# Mutations in a minibinder against a dioxygenase LigA domain protein

The target is a bacterial extradiol ring-cleavage dioxygenase LigAB LigA subunit domain-containing protein.

Target sequence: MGNVERCDKTLPVNEMIFYVRRDARLRERWTTDLEGLCREFGLSRPEYEALRDKDVRRLNEMGVHQYLIPQILRLFYGAALNANTHPALEAYQRAFPEETAKAFALAERLERRTRS

Starting binder sequence: SELRVFIIALTIAVFLVANGHSKEADALFDELEKILKEELGLDDEEFIEEFRKFREEVKKSKSPESQDRHFDKFLDILHKKSQ

Predicted complex (target, then binder):
Amino acid sequence: MGNVERCDKTLPVNEMIFYVRRDARLRERWTTDLEGLCREFGLSRPEYEALRDKDVRRLNEMGVHQYLIPQILRLFYGAALNANTHPALEAYQRAFPEETAKAFALAERLERRTRS
Amino acid sequence: SELRVFIIALTIAVFLVANGHSKEADALFDELEKILKEELGLDDEEFIEEFRKFREEVKKSKSPESQDRHFDKFLDILHKKSQ
């Protein structure tokens, strides 16, 4: 099978994220013209809307890989996570509250041990 | 799923480093290495060395942007291993 056709036609977002992360001009367009980027890579309207809304649960339901979701969130929020806010973690909290709670509980338990 | 918990906890660990909590981050990274091996079955030596390299690069990084680049690079490696 050649490289022209993907086995799963519902996942052009995986290809778009691959290129956006590696090309500074595309990365800038993520901020300035996300809809235009989505059109160029062939994302459907619902896929664009899930990205626009940072809807982690919907992205997961559409088949976006778990490894890509944090990369997508960082495209929106950048690297700077100040001590008072965790918008990427808030997106996870909205989508997967039980799993997010487990992750925080683990971190808090280990923090207590290192402080003692 | 265990993978999603791992990914979220990894994000927390990078946040801890970015905010100067390297000791707490190290404790979490140690536990995450155990989860990677024991819960996710990703225990080949080359891959675990990539995880350890990523941990060190994040701690050495002078900026959150550099930390995120190393995180993205590790996520790419993890993605390839899961394919």

Every structure and outcome here comes from a computational prediction, and none from a laboratory measurement.

1. What happens with E to M at position 31, where the binder's glutamate in helix 2 lies against target L106 and L110? Predicted binding is far weaker than for the parent, meaning the best design so far, which stays unchanged. The methionine only grazes target L110, and the binder sits differently. A more hydrophobic side chain is apparently no sure improvement, even beside leucines.

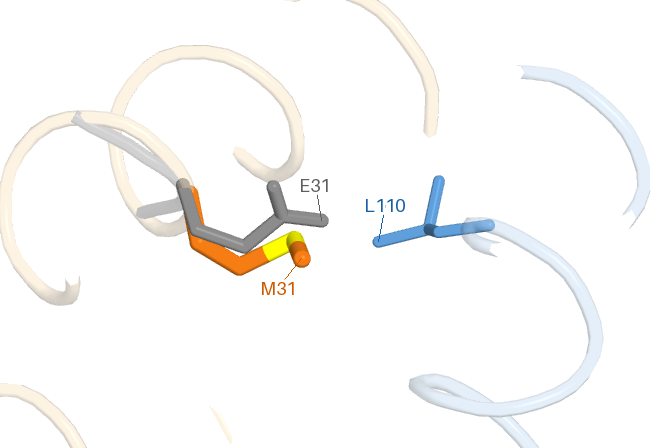
E to M at position 31 near target L110, with the old binder overlaid on the new pose, the old side chain gray, the new one orange and target residues blue. These views use one predicted model apiece and draw its polar contacts as dashes; some don't hold up in repeat predictions, and the text doesn't count them.

2. Binder A9, in helix 1, touches target A103, so how does A to L at position 9 fare? The variant ranks far worse and is dropped. No reliable arrangement of the complex emerges, perhaps because leucine needs more room than this spot offers.

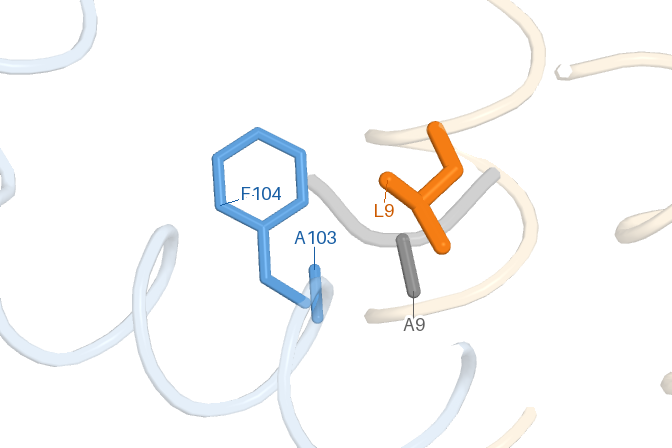
A to L at position 9, with target A103 and F104.

3. What follows from L to I at position 28, a helix 2 site resting on target L106, A107 and L110? Computed binding hardly moves, and the parent stays. Isoleucine keeps target A107 and L110 but loses L106, while binder S82 gains a hydrogen bond to target Y67. A hydrophobic residue of the same size seems an adequate substitute.

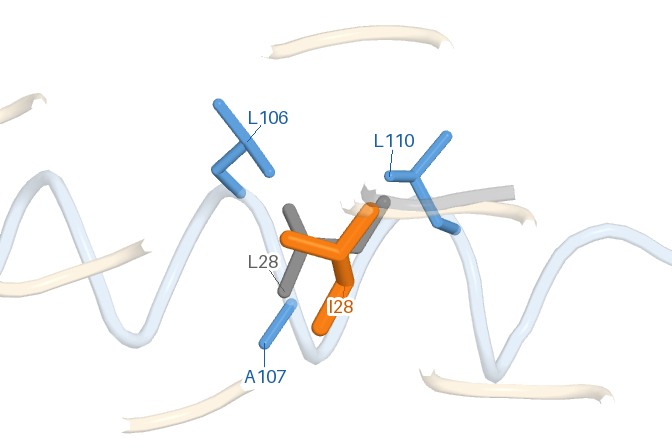
L to I at position 28, with target L106, A107 and L110.

4. Binder A27 skims target L110 and T114, and binder F71, in helix 4, leans on target R74. What comes of pairing A to E at position 27 with F to M at position 71? The variant ranks about level with the parent, and neither mutation is kept. The glutamate meets target L110 and the methionine retains R74. Contacts gained and lost elsewhere may offset each other.

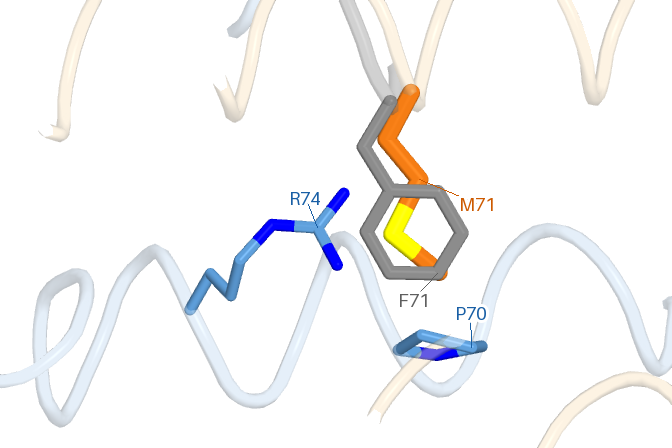
F to M at position 71, with target P70 and R74.

5. In helix 2, binder E24 lies against target E111. How does E to V at position 24 compare? Predicted binding is stronger, and this variant becomes the parent. Valine touches target L110 as well as E111. The likely benefit is removing a negative charge from beside another while offering nonpolar surface to the leucine.

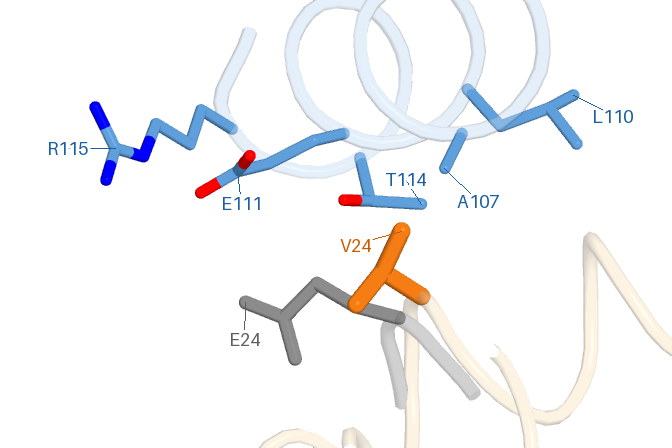
E to V at position 24, with target A107, L110, E111 and T114.

6. With binder E31 still against target L106 and L110, what does E to A at position 31 do? Computed binding goes down sharply, so glutamate stays. Alanine scarcely reaches target L110, and binder D72 and L75 lose contacts with target Q71. Since methionine also fares poorly, length alone seems insufficient, and the carboxylate may matter in a way the contacts do not reveal.

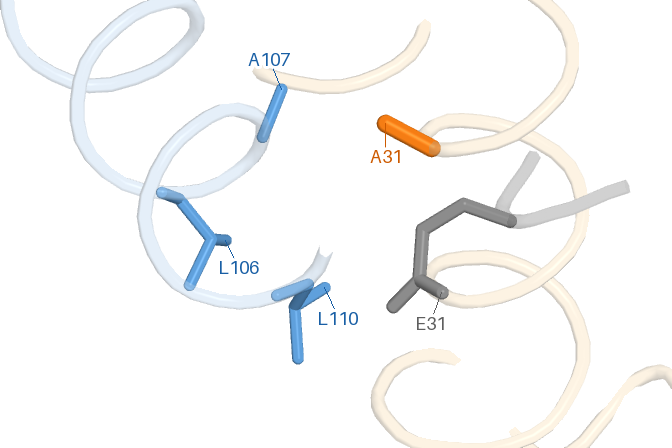
E to A at position 31, with target L106, A107 and L110.

7. Binder T11 touches target L89, while binder D76 forms salt bridges with target R21 and R22 and a hydrogen bond with Q71. What if T to F at position 11 accompanies D to E at position 76? Predicted binding is essentially unchanged, and the parent is retained. Phenylalanine spreads across target P70, R74, A88 and L89, whereas glutamate keeps only the R22 bridge. A gain could be cancelling a loss, but neither mutation is tested alone.

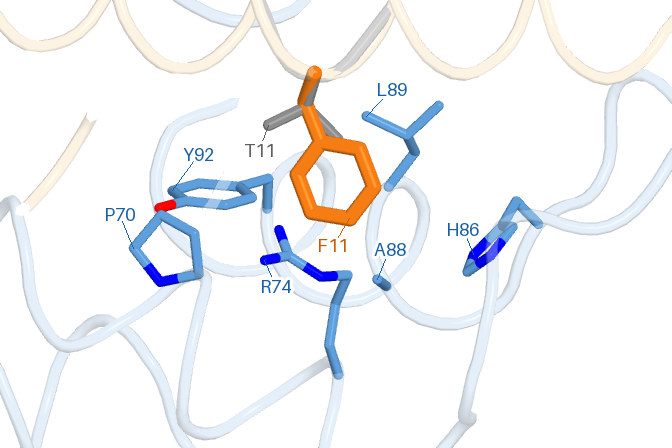
T to F at position 11, with target P70, R74, A88 and L89.

8. How does the binder respond to A to Y at position 9, next to target A103, together with V to F at position 24, next to target L110 and E111? The pair is computed to be highly unfavorable and is discarded. The binder cannot be placed with confidence. The earlier leucine result makes crowding at position 9 the suspect, though phenylalanine could contribute.

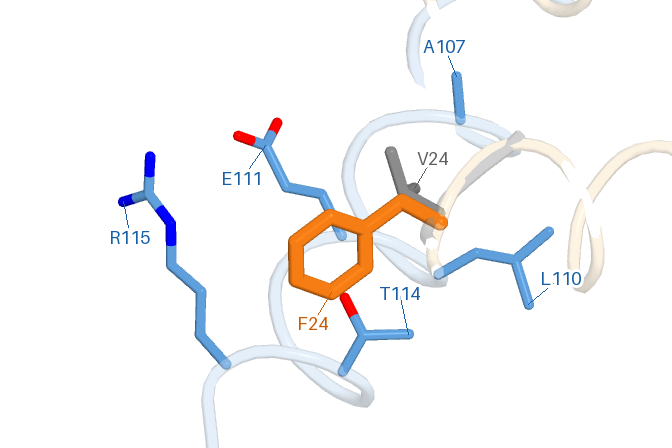
V to F at position 24, overlaid on the earlier design's pose, with target L110, E111 and T114.

9. In the parent, binder N19 of helix 1 hydrogen bonds to the backbone of target L81 and touches N82. Does N to S at position 19 alter the ranking? It makes little difference, and asparagine stays. Serine merely brushes target A83, which suggests that the asparagine's contacts are dispensable in this parent.

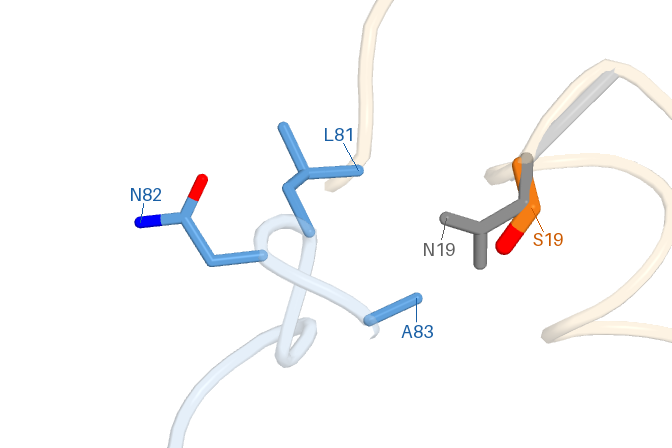
N to S at position 19, with target L81, N82 and A83.

10. What is the effect of E to N at position 65, where binder helix 4 meets the target loop residue A79? Computed binding holds about steady, and the mutation is not carried forward. Asparagine makes only a glancing contact with target A79, so this contact probably contributes little.

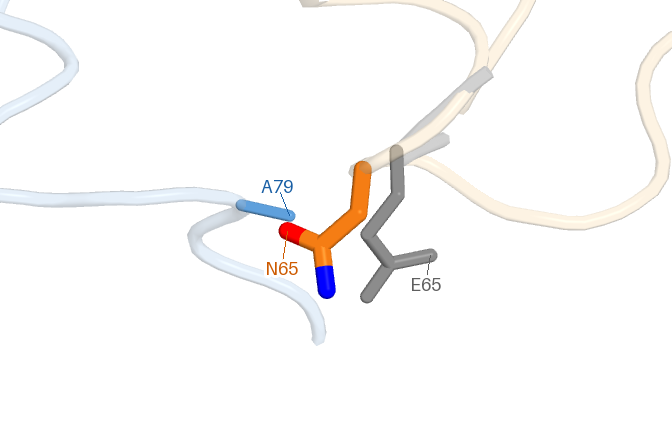
E to N at position 65, with target A79.

11. Binder V24 sits against target L110 and E111, so where does V to Y at position 24 rank? It comes out roughly even, leaving valine in place. Tyrosine lies on target A107 and E111 and hydrogen bonds to the A107 backbone, while some helix 1 contacts disappear. The site appears to accept uncharged side chains of quite different sizes.

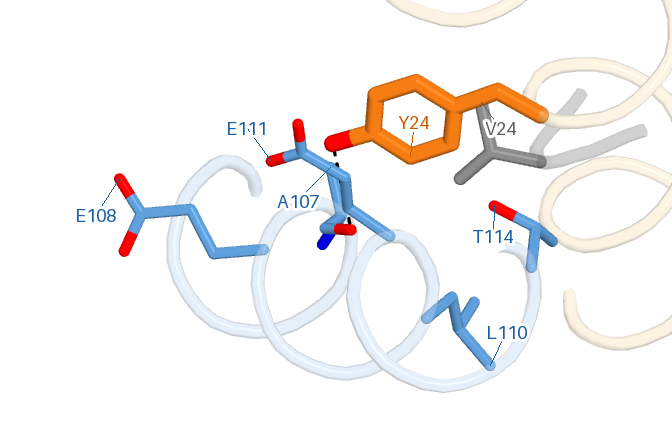
V to Y at position 24, with target A107, L110 and E111.

12. Binder P64, in helix 4, rests on target A79 and A80. What does P to E at position 64 bring? Predicted binding is weaker, and proline is retained. Glutamate touches only target A79, and binder N19 slips away from target N82. Proline's compact, rigid ring may fit this loop better than a flexible, charged chain.

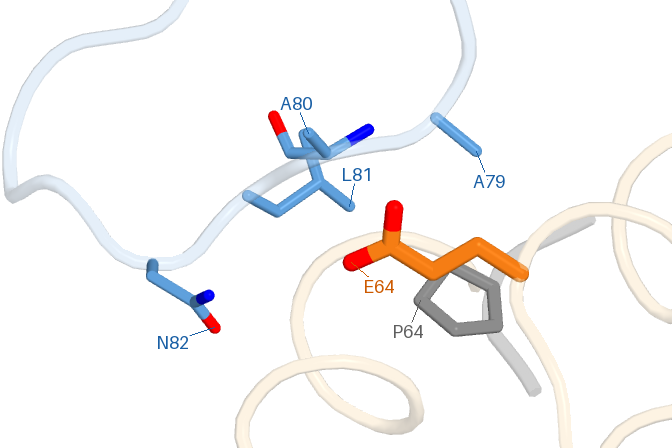
P to E at position 64, with target A79, A80, L81 and N82.

13. What about L to D at position 28, where the binder's leucine now contacts target L106 and L110? This variant ranks far worse and is set aside. It yields no trustworthy binding geometry. A plausible cause is the cost of stripping water from a carboxylate to place it against nonpolar leucines.

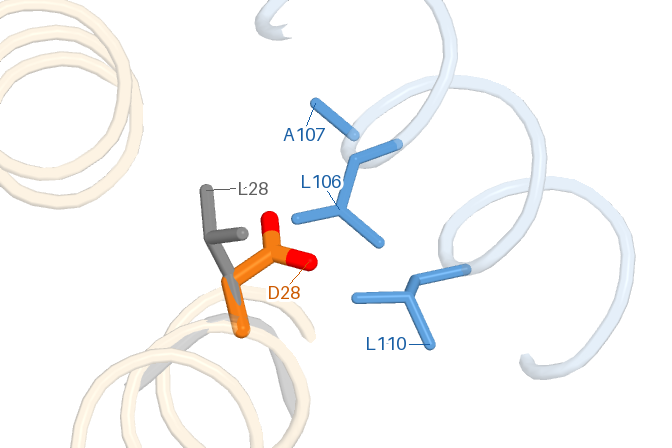
L to D at position 28, overlaid on the earlier design's pose, with target L106, A107 and L110.

14. In helix 1, binder I8 nestles among target Y92, E99, T100 and A103, while binder A18 has no consistent partner. How do I to R at position 8 and A to W at position 18 fare together? Computed binding goes down steeply, and both are dropped. The binder's placement becomes uncertain. Forcing a long, charged arginine into the isoleucine's niche could explain this, but the tryptophan's effect cannot be separated.

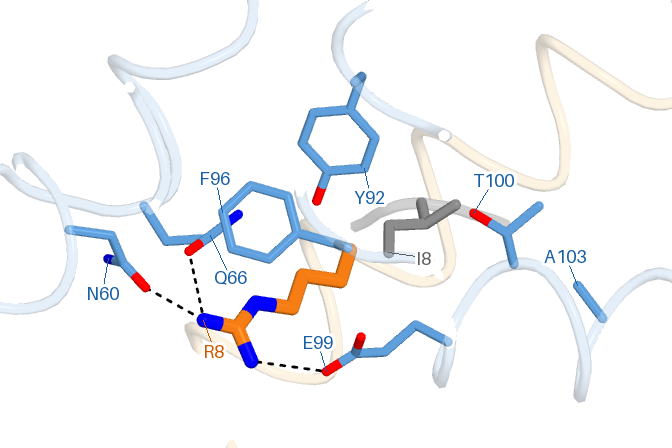
I to R at position 8, with target Y92, E99, T100 and A103.

15. The ring of binder F15, in helix 1, contacts target H86 and L89. What results from F to A at position 15? The mutation is computed to be favorable and joins V24 in the new parent. Alanine touches target A83, and binder I7 picks up target Q66. Removing bulk may let the helix settle more comfortably against the target.

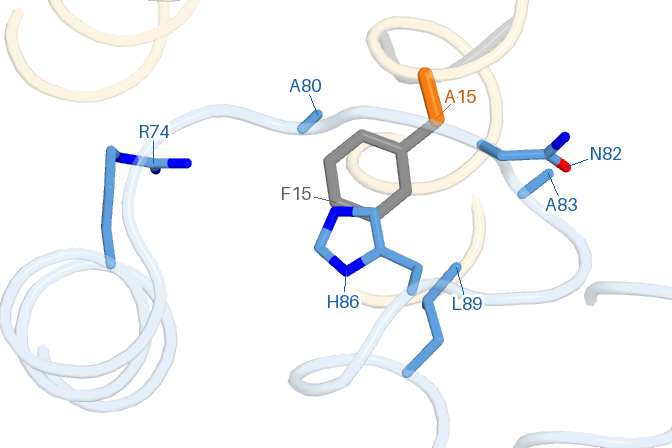
F to A at position 15, with target A83, H86 and L89.

16. How does L to W at position 28 play out, given the leucine's contacts with target L106 and L110? Predicted binding is much weaker, so leucine stays. Tryptophan reaches target L106, A107 and L110, but the binder shifts. Despite new salt bridges from helix 4, binder L3 and I7 lose target Q66, and binder R4 loses its hydrogen bond to target N60. The large ring probably levers the binder out of register.

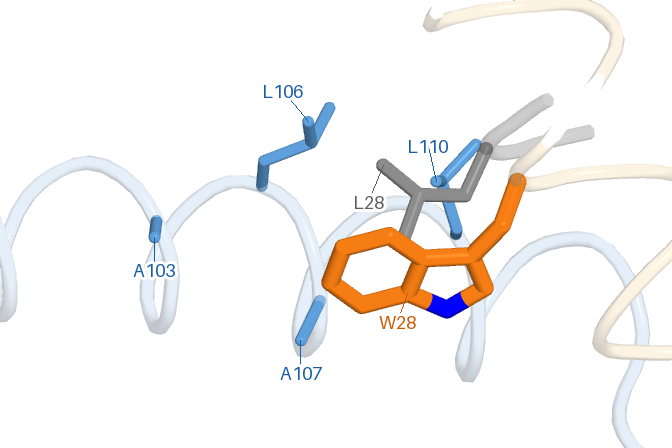
L to W at position 28, with target A103, L106, A107 and L110.

17. Binder A15 now touches target A83, so what does A to Q at position 15 change? The variant ranks worse, and alanine remains. Glutamine hydrogen bonds to target H86, but binder N19 loses its hold on target L81 and N82. As with phenylalanine, a larger side chain here seems to cost more than its own contacts repay.

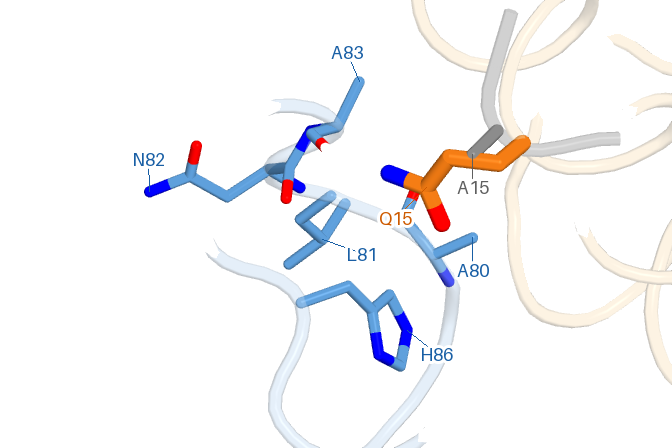
A to Q at position 15, with target L81, N82, A83 and H86.

18. In helix 4, binder D68 forms a salt bridge with target R74, touches A79 and hydrogen bonds to the A80 backbone, while binder R69 makes no lasting target contact. What happens with D to A at position 68 plus R to D at position 69? Computed binding goes up, and both mutations are kept. Alanine still lies against target R74 and A79, the new aspartate takes over the R74 bridge, and binder A18 gains target L81. Moving the acid and removing a positive charge near the target arginine may both help, but neither mutation can be credited alone.

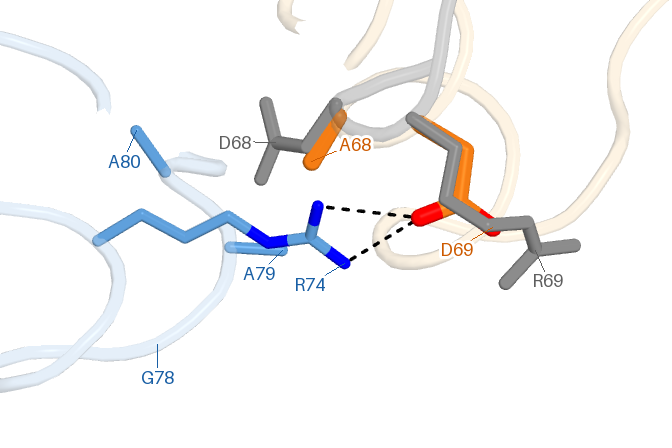
D to A at position 68 and R to D at position 69, with target R74, A79 and A80.

The best design overall is variant 18, which ranks far better than the start and has a confidently predicted interface. It carries F to A at position 15, E to V at position 24, D to A at position 68 and R to D at position 69.

Final binder sequence: SELRVFIIALTIAVALVANGHSKVADALFDELEKILKEELGLDDEEFIEEFRKFREEVKKSKSPESQADHFDKFLDILHKKSQ

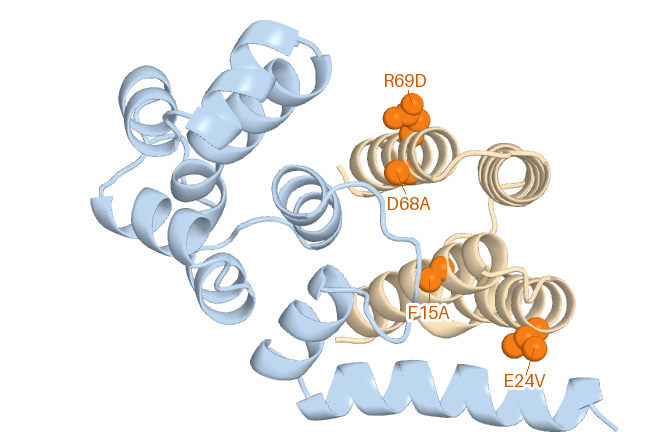
The whole final complex, with the target pale blue, the binder pale orange and side chains that differ from the start as orange spheres.

The predictions favor a binder whose helix 1 lays hydrophobic I7, I8 and I12 along target Y67, P70, L89, Y92, A103 and F104, with binder R4 making polar links to target N60, Q66 and E99. These roles rest mainly on modelled contacts. Single mutations show more directly that alanine is preferred at binder positions 9 and 15, where the larger residues tried rank worse.

In helix 2, the predictions favor an uncharged residue at position 24 beside target E111, leucine or isoleucine at 28 by target L110, and glutamate at 31. In helix 4, they favor proline at 64 and alanine at 68 paired with aspartate at 69. In the modelled complex, binder D69 and D72 engage target R74, binder D76 bridges to target R21 and R22, and binder L75 covers target Y67, P70 and Q71. The changes to avoid are added bulk at binder positions 9 and 15, an acid or a very large ring at 28, methionine or alanine at 31, and glutamate at 24 or 64.